# Substitutions in a minibinder against a Sulfurovum DUF4194 protein

A helical tyrosine, grouped with a histidine and two more tyrosines, marks the site studied on the DUF4194 domain-containing protein from Sulfurovum. The binder was a helical miniprotein of 65 residues. All structures were predicted, and all binding outcomes were computed from their interfaces rather than measured.

Target sequence: MDIANVFEILSQGKIISSNSKKYSEYTRHLMDEEVFDEFYDAASTLGYILHGEGGYFYLSKKGQMNKDEMEAYIAKHTDAILAISILRQLRPQIDRGSFIVYTDLIHEYKMQEKEDSSIANRLNMLVSGKGNVDLKSAFDALFDRLRKFDLIERIGNNDQDKYKVLDAIDYYIKIIELSEPNSRESK

Starting binder sequence: MEFNEEEIIEKIVVKILKAAESTGMSAKEIIELLKEVVESLSDGEDPEEVIEIVVFRISKINGKR

Backbone model:
Amino acid sequence: MDIANVFEILSQGKIISSNSKKYSEYTRHLMDEEVFDEFYDAASTLGYILHGEGGYFYLSKKGQMNKDEMEAYIAKHTDAILAISILRQLRPQIDRGSFIVYTDLIHEYKMQEKEDSSIANRLNMLVSGKGNVDLKSAFDALFDRLRKFDLIERIGNNDQDKYKVLDAIDYYIKIIELSEPNSRESK
Amino acid sequence: MEFNEEEIIEKIVVKILKAAESTGMSAKEIIELLKEVVESLSDGEDPEEVIEIVVFRISKINGKR
């Protein structure tokens, strides 16, 4: 395993999960404490902090982000947090390792939309805010973002619309929960 | 935490998305607003104050059809 290959992946801002098939070679090696420490030291020399708690791995920058880095960070995390918020509203008990099926989520959306406009508002926010996007196109966009951010992976044959939820989902869930007004109280 | 730029940005993103949910703003428009907000924080303003001001301004936006 070449340190440069791992760094190239993570320096793009990716969060890679130990339950990912796509990144399993890299995450398996990073689970080894000696390998992790070697990569941590290398990343530190380049001005990054390697994180590896909770079954997923990512880099954070030691210093301030420049303007381009900051804008990319904002764009990615806004889309990712919105996508996760939609997914959790449709499947409140979703967790790492869960399985989701595209058509089941569309069905749940139709049931919730009848009672509350909040799910429709969030989905419209993700796709355009104009309200003219058909439902299939909106869900395609949702799943494309979840896949793009390595939060879900397709499983089984290509003809199935079944996905596994990756460990990196916890990164965003923690952000959402820590941002709640009462998340830091000892009660 | 107070010097963790990423955590501050993440907190602002969550709060602004929540405040904008019913306004008709797209994620694209919200991203542009966030870029301006975060850039103004580099002037040393208190993040909690900036968030409150921006959330208040968003809440005054009527979701036009």

## Trial 1: E10V, L17I, A27K, I30Y

In the starting binder, Glu10 hydrogen-bonded to target Tyr73 and Tyr171, Leu17 lay against Thr78, Ile81 and Leu82, and Ala27 and Ile30 met Met125. The variant was predicted to bind far more weakly. The binder shifted, losing both Glu10 hydrogen bonds and Ala27's backbone bond, although Tyr30 bonded to target Thr78. No single substitution could be blamed.

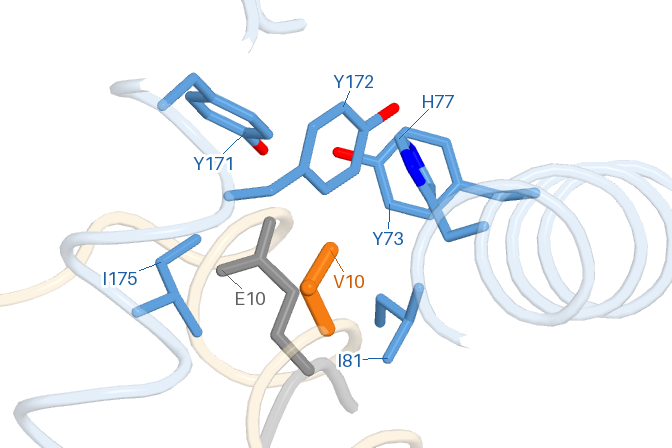
E10V near target Tyr73, His77 and Tyr171, with the old side chain gray, the new one orange and target residues blue. Here and below, any dashes link polar atoms that lie close in one sampled model; only those that persist from model to model count as bonds in the text.

## Trial 2: E5Q, E7D, E10L, P47L

Binder Glu5 bonded to the backbone of target Met65, Glu10 sat among the tyrosines, and Glu7 and Pro47 had no stable contacts. This combination scored above the start and became the working design.

Gln5 kept the backbone bond, Asp7 bonded to target Tyr171, and Leu47 only grazed the target. Leu10 nestled among target Tyr73, His77, Tyr171 and Tyr172. Leucine may fill this aromatic pocket better than charged glutamate or shorter valine, although its contribution was not isolated.

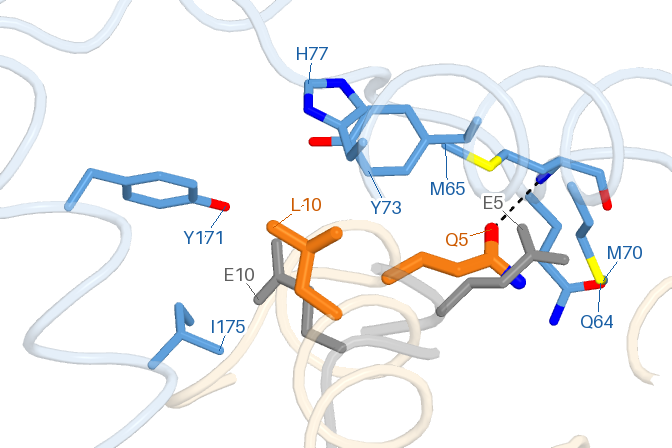
E10L and E5Q with target Gln64, Met65, Tyr73, His77 and Tyr171.

## Trial 3: M25L, A27K

Binder Met25 brushed target Met125 and Ser128, while Ala27 shared a backbone hydrogen bond with Met125. The pair was computed to be unfavorable. Leu25 remained peripheral. Lys27 formed a salt bridge with target Asp79, but losing the Met125 bond and approaching positively charged Arg145 may have outweighed it.

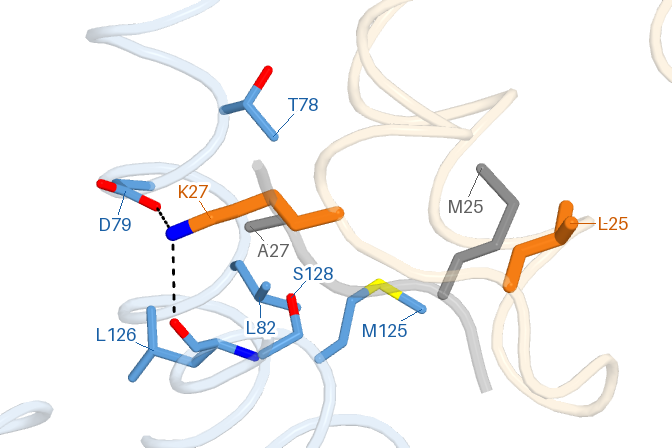
A27K and M25L beside target Asp79, Met125 and Ser128.

## Trial 4: I12V, V55R

Neither Ile12 in the binder's first helix nor Val55 in its third made lasting target contact. The variant was predicted to bind more tightly, and both substitutions joined the working design. The new residues also lacked stable contacts, so the interface did not explain the gain.

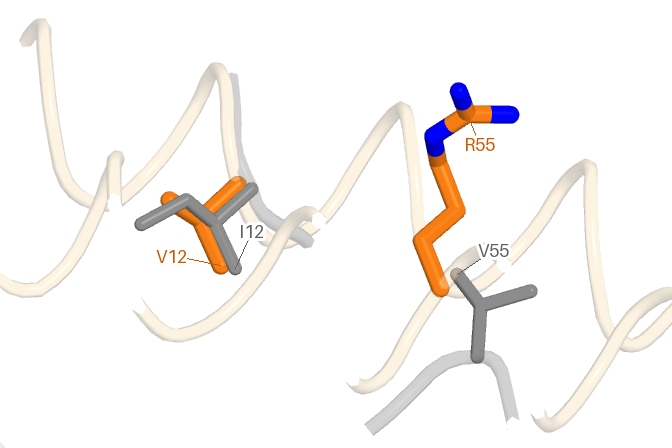
I12V and V55R, with no target residue near enough to draw.

## Trial 5: K11I, A27K

Binder Lys11 skimmed target Ile175 and Ser179, and Ala27 held its backbone bond to Met125. The result scored far below the working design. Ile11 settled against Ile175, while Lys27 again traded the Met125 bond for a place near target Asp79 and Arg145. That trade may have hurt, but did not explain the size of the drop.

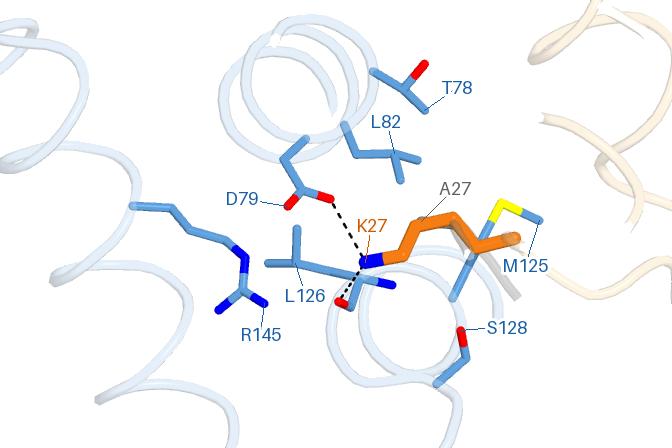
A27K with target Asp79, Met125 and Arg145.

## Trial 6: A20W, I31L, E39Y, L41E

Binder Ala20 grazed target Met125, Ile31 rested on Ala75 and Thr78, and the backbones of binder Glu39 and Leu41 bonded to target Lys67. This variant was expected to be a much weaker binder. Trp20 found no partner, Leu31 left Thr78, and both Lys67 bonds disappeared, suggesting a loosened second helix.

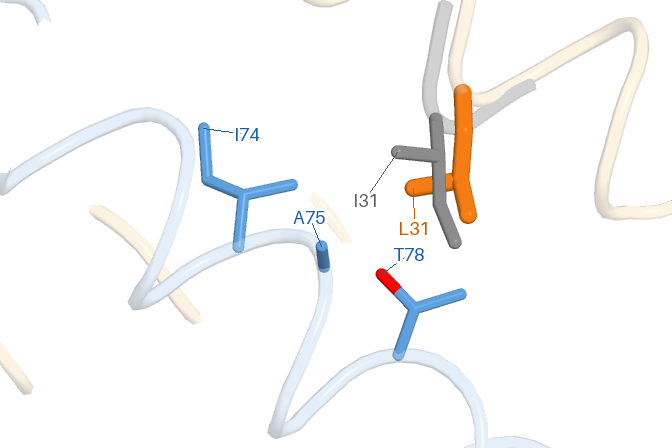
I31L against target Ile74, Ala75 and Thr78.

## Trial 7: E6I, D7A, K18Q, E21Q

Binder Glu6 and Asp7 hydrogen-bonded to target Lys61 and Tyr171, while binder Lys18 and Glu21 formed salt bridges with Glu180 and Arg122. The set was computed to be strongly unfavorable, and the binder could not be placed reliably. Removing four polar links together probably left the first helix poorly anchored.

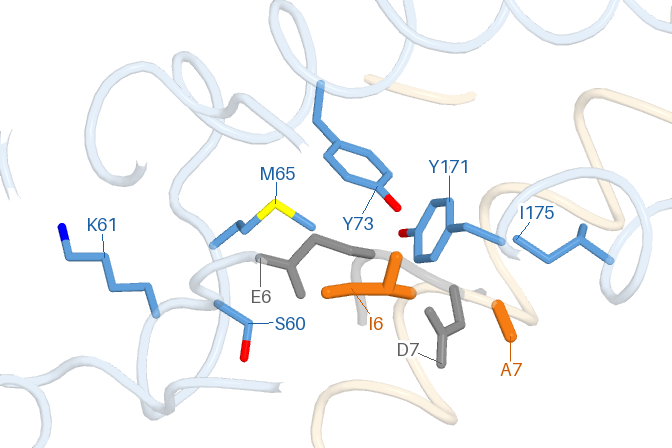
E6I and D7A near target Lys61, Tyr73 and Tyr171.

## Trial 8: V13I, D43E

Binder Val13 fitted among target Ile74, Thr78 and Ile81, whereas Asp43, in a binder loop, had no regular partner. Predicted binding was weaker. Glu43 stayed unengaged, Ile13 exchanged Ile74 for His77, and binder Asp7 lost its Tyr171 bond. The extra carbon may have crowded a snug position.

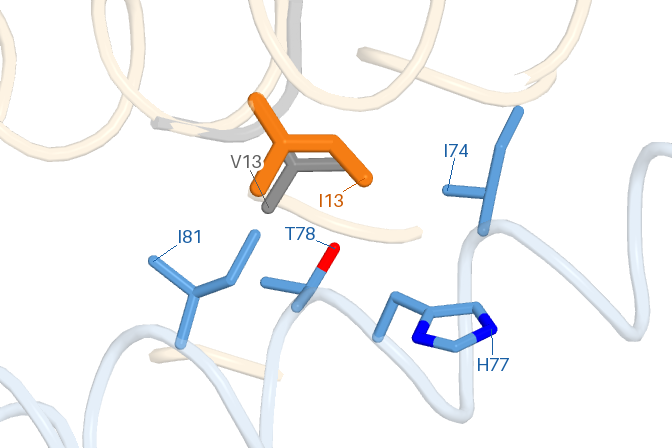
V13I among target Ile74, His77, Thr78 and Ile81.

## Trial 9: V13I, A27K

These substitutions replaced binder Val13, seated by target Ile74, and Ala27, bonded to Met125. The variant scored below the working design. Ile13 again met target His77, and Lys27 paired with Asp79 close to Arg145. The added salt bridge apparently did not offset the altered packing and lost backbone bond.

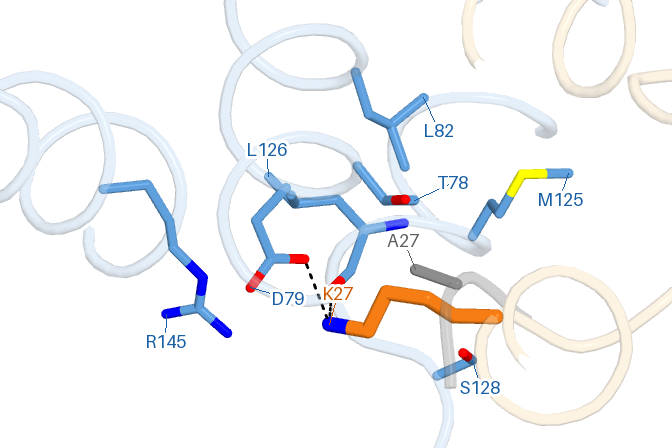
A27K near target Asp79, Leu126, Ser128 and Arg145.

## Trial 10: A27K, I30V

Binder Ala27 and Ile30 both engaged target Met125. Replacing them was predicted to weaken binding greatly. Both new residues touched Met125, but the backbone bond was gone, and binder Leu17 lost target Leu82. Shortening residue 30 may have compounded the disturbance from Lys27.

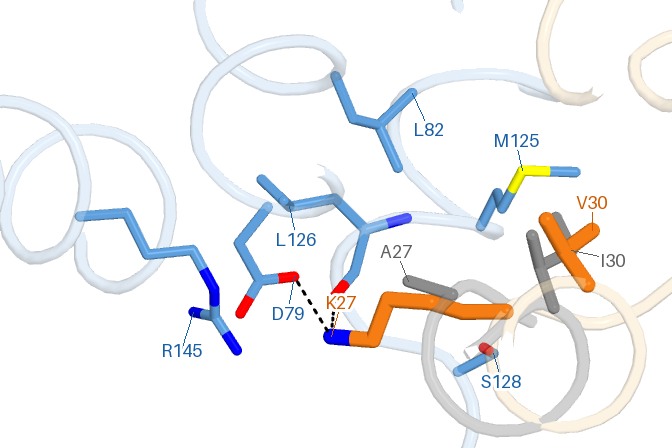
A27K and I30V with target Asp79, Leu82 and Met125.

## Trial 11: F3I, A27M, I31Y, V38D

Binder Phe3 touched target Leu178. Along the binder's second helix, Ala27 met target Met125, Ile31 met Ala75 and Thr78, and Val38 met Lys67, Met70 and Glu71. The variant scored far lower, with no dependable binding mode. A bulky tyrosine in a close fit, or an aspartate beside acidic Glu71, could have been responsible.

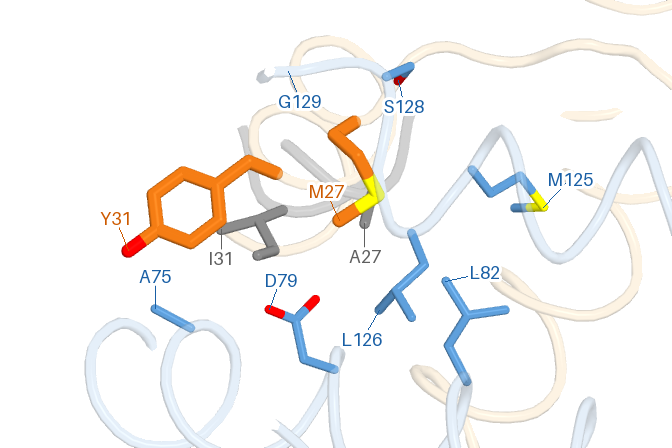
A27M and I31Y laid onto the working design's pose, near target Ala75, Asp79 and Met125.

## Trial 12: N4P, L17T, S22A, I30T

Binder Asn4 touched target Ser60, Ser22 grazed Asn121, Leu17 covered Thr78, Ile81 and Leu82, and Ile30 leaned on Met125. The outcome was computed to be highly unfavorable. Pro4 and Thr30 kept their partners, but Ala22 had none, Thr17 retained only Leu82, and binder Ala27 lost its backbone bond. Threonine was probably too small and polar for this hydrophobic patch.

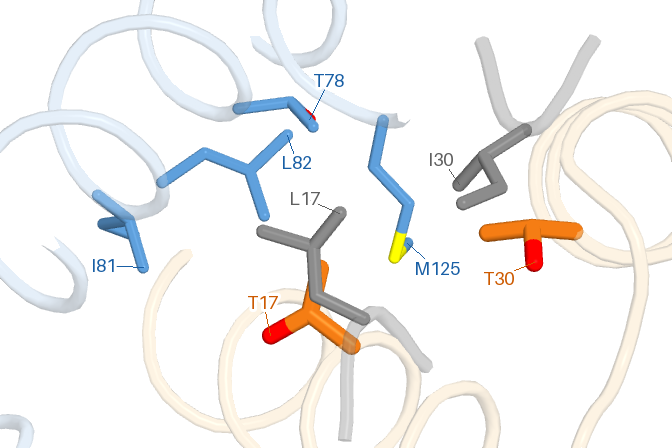
L17T and I30T facing target Thr78, Ile81, Leu82 and Met125.

## Trial 13: I31S, G44N

Binder Ile31 lay across target Ala75 and Thr78, while Gly44 had no persistent contact. Much weaker binding was predicted. Neither new residue engaged the target, and binder Val13 lost Thr78 and Ile81. The missing hydrophobic bulk at position 31 was the likelier cause.

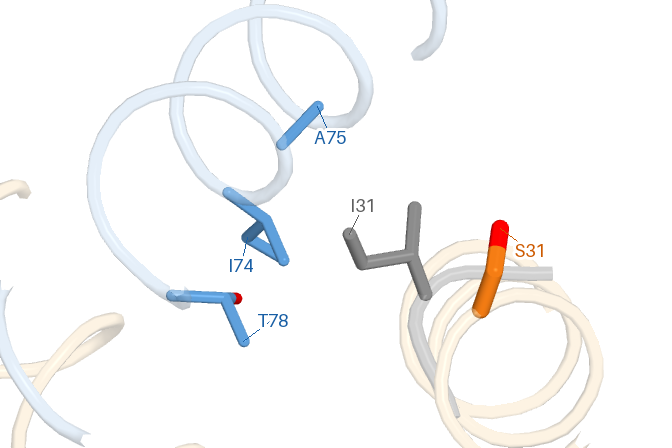
I31S opposite target Ile74, Ala75 and Thr78.

## Trial 14: N4E, M25I

In the binder's loops, Asn4 rested on target Ser60 and Met25 brushed Met125. The variant was expected to be a weaker binder. Ile25 remained marginal, Glu4 left Ser60, and binder Gln5 and Asp7 lost bonds to target Gly63 and Tyr171, hinting at an unsettled N-terminus.

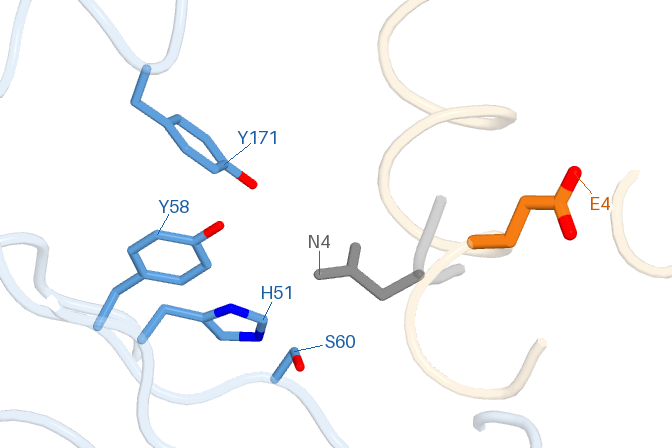
N4E near target His51, Tyr58, Ser60 and Tyr171.

## Trial 15: D7K, L41K

Binder Asp7 hydrogen-bonded to target Tyr171, and the Leu41 backbone bonded to Lys67. This pair scored below the working design. Lys41 preserved the backbone bond, but Lys7 kept only a contact with target Ile175. Unlike aspartate, a charged lysine side chain cannot accept a hydrogen bond from tyrosine, which may explain the decline.

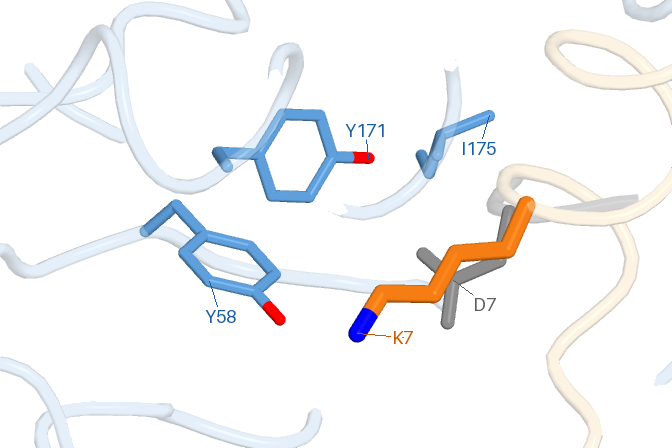
D7K beside target Tyr58, Tyr171 and Ile175.

## Trial 16: E39Q, L41F

Binder Glu39 and Leu41 both bonded to target Lys67, with Glu39 close to acidic Asp68 and Glu71. The variant was predicted to bind far more weakly. Gln39 still bonded to Lys67, and Phe41 reached target Gln64 and Met70, but binder Ala27 lost its Met125 bond and Ile31 lost Ala75. Displacement of the second helix may have outweighed any relief of charge repulsion.

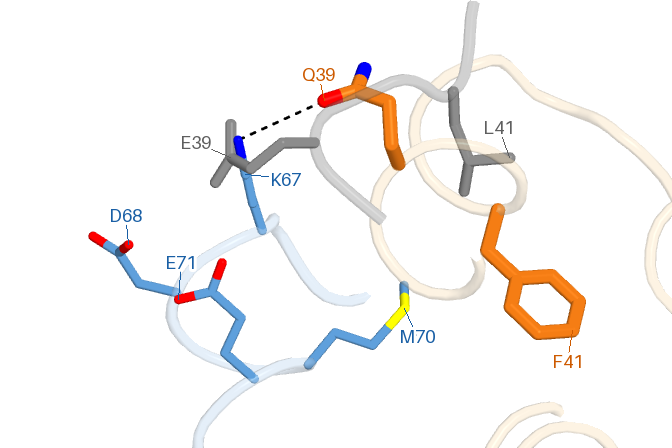
E39Q and L41F with target Lys67, Asp68, Met70 and Glu71.

## The final design and the target's preferences

The best design came from trial 4 and carried E5Q, E7D, E10L, I12V, P47L and V55R. It scored far above the start, with a confidently predicted interface.

Final binder sequence: MEFNQEDIILKVVVKILKAAESTGMSAKEIIELLKEVVESLSDGEDLEEVIEIVRFRISKINGKR

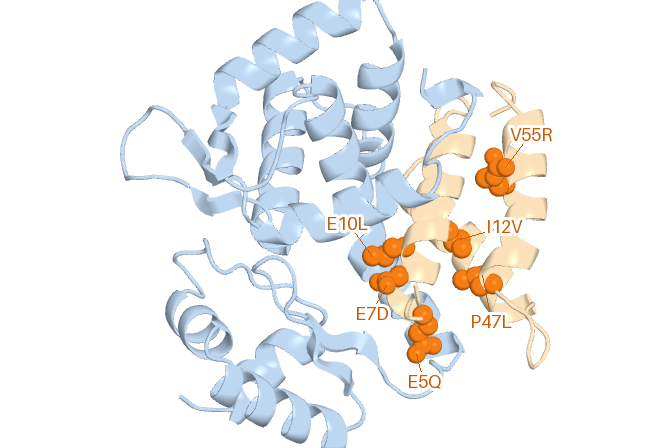
The final complex, with the target pale blue, the binder pale orange and side chains that differ from the start as orange spheres.

The predictions favored a hydrophobic face across two binder helices: Leu10 in the target's aromatic pocket, compact Val13 and larger Leu17 over Thr78 and Ile81, Ile30 on Met125, and Ile31 on Ala75 and Thr78. Binder Ile9, Val14, Leu34 and Val38 completed this face. Around it, they favored hydrogen bonds from binder Gln5 and Glu6 to the target backbone, an acceptor at position 7 for target Tyr171, and salt bridges from binder Lys18 and Glu21. At position 27, they favored a small alanine whose backbone bonded to target Met125.

Variants scored lower when they carried lysine at binder position 7 or 27, isoleucine at 13, small polar residues at 17, 30 or 31, or replacements at 39 and 41. Because substitutions always came in groups, these preferences for individual positions remain inferences.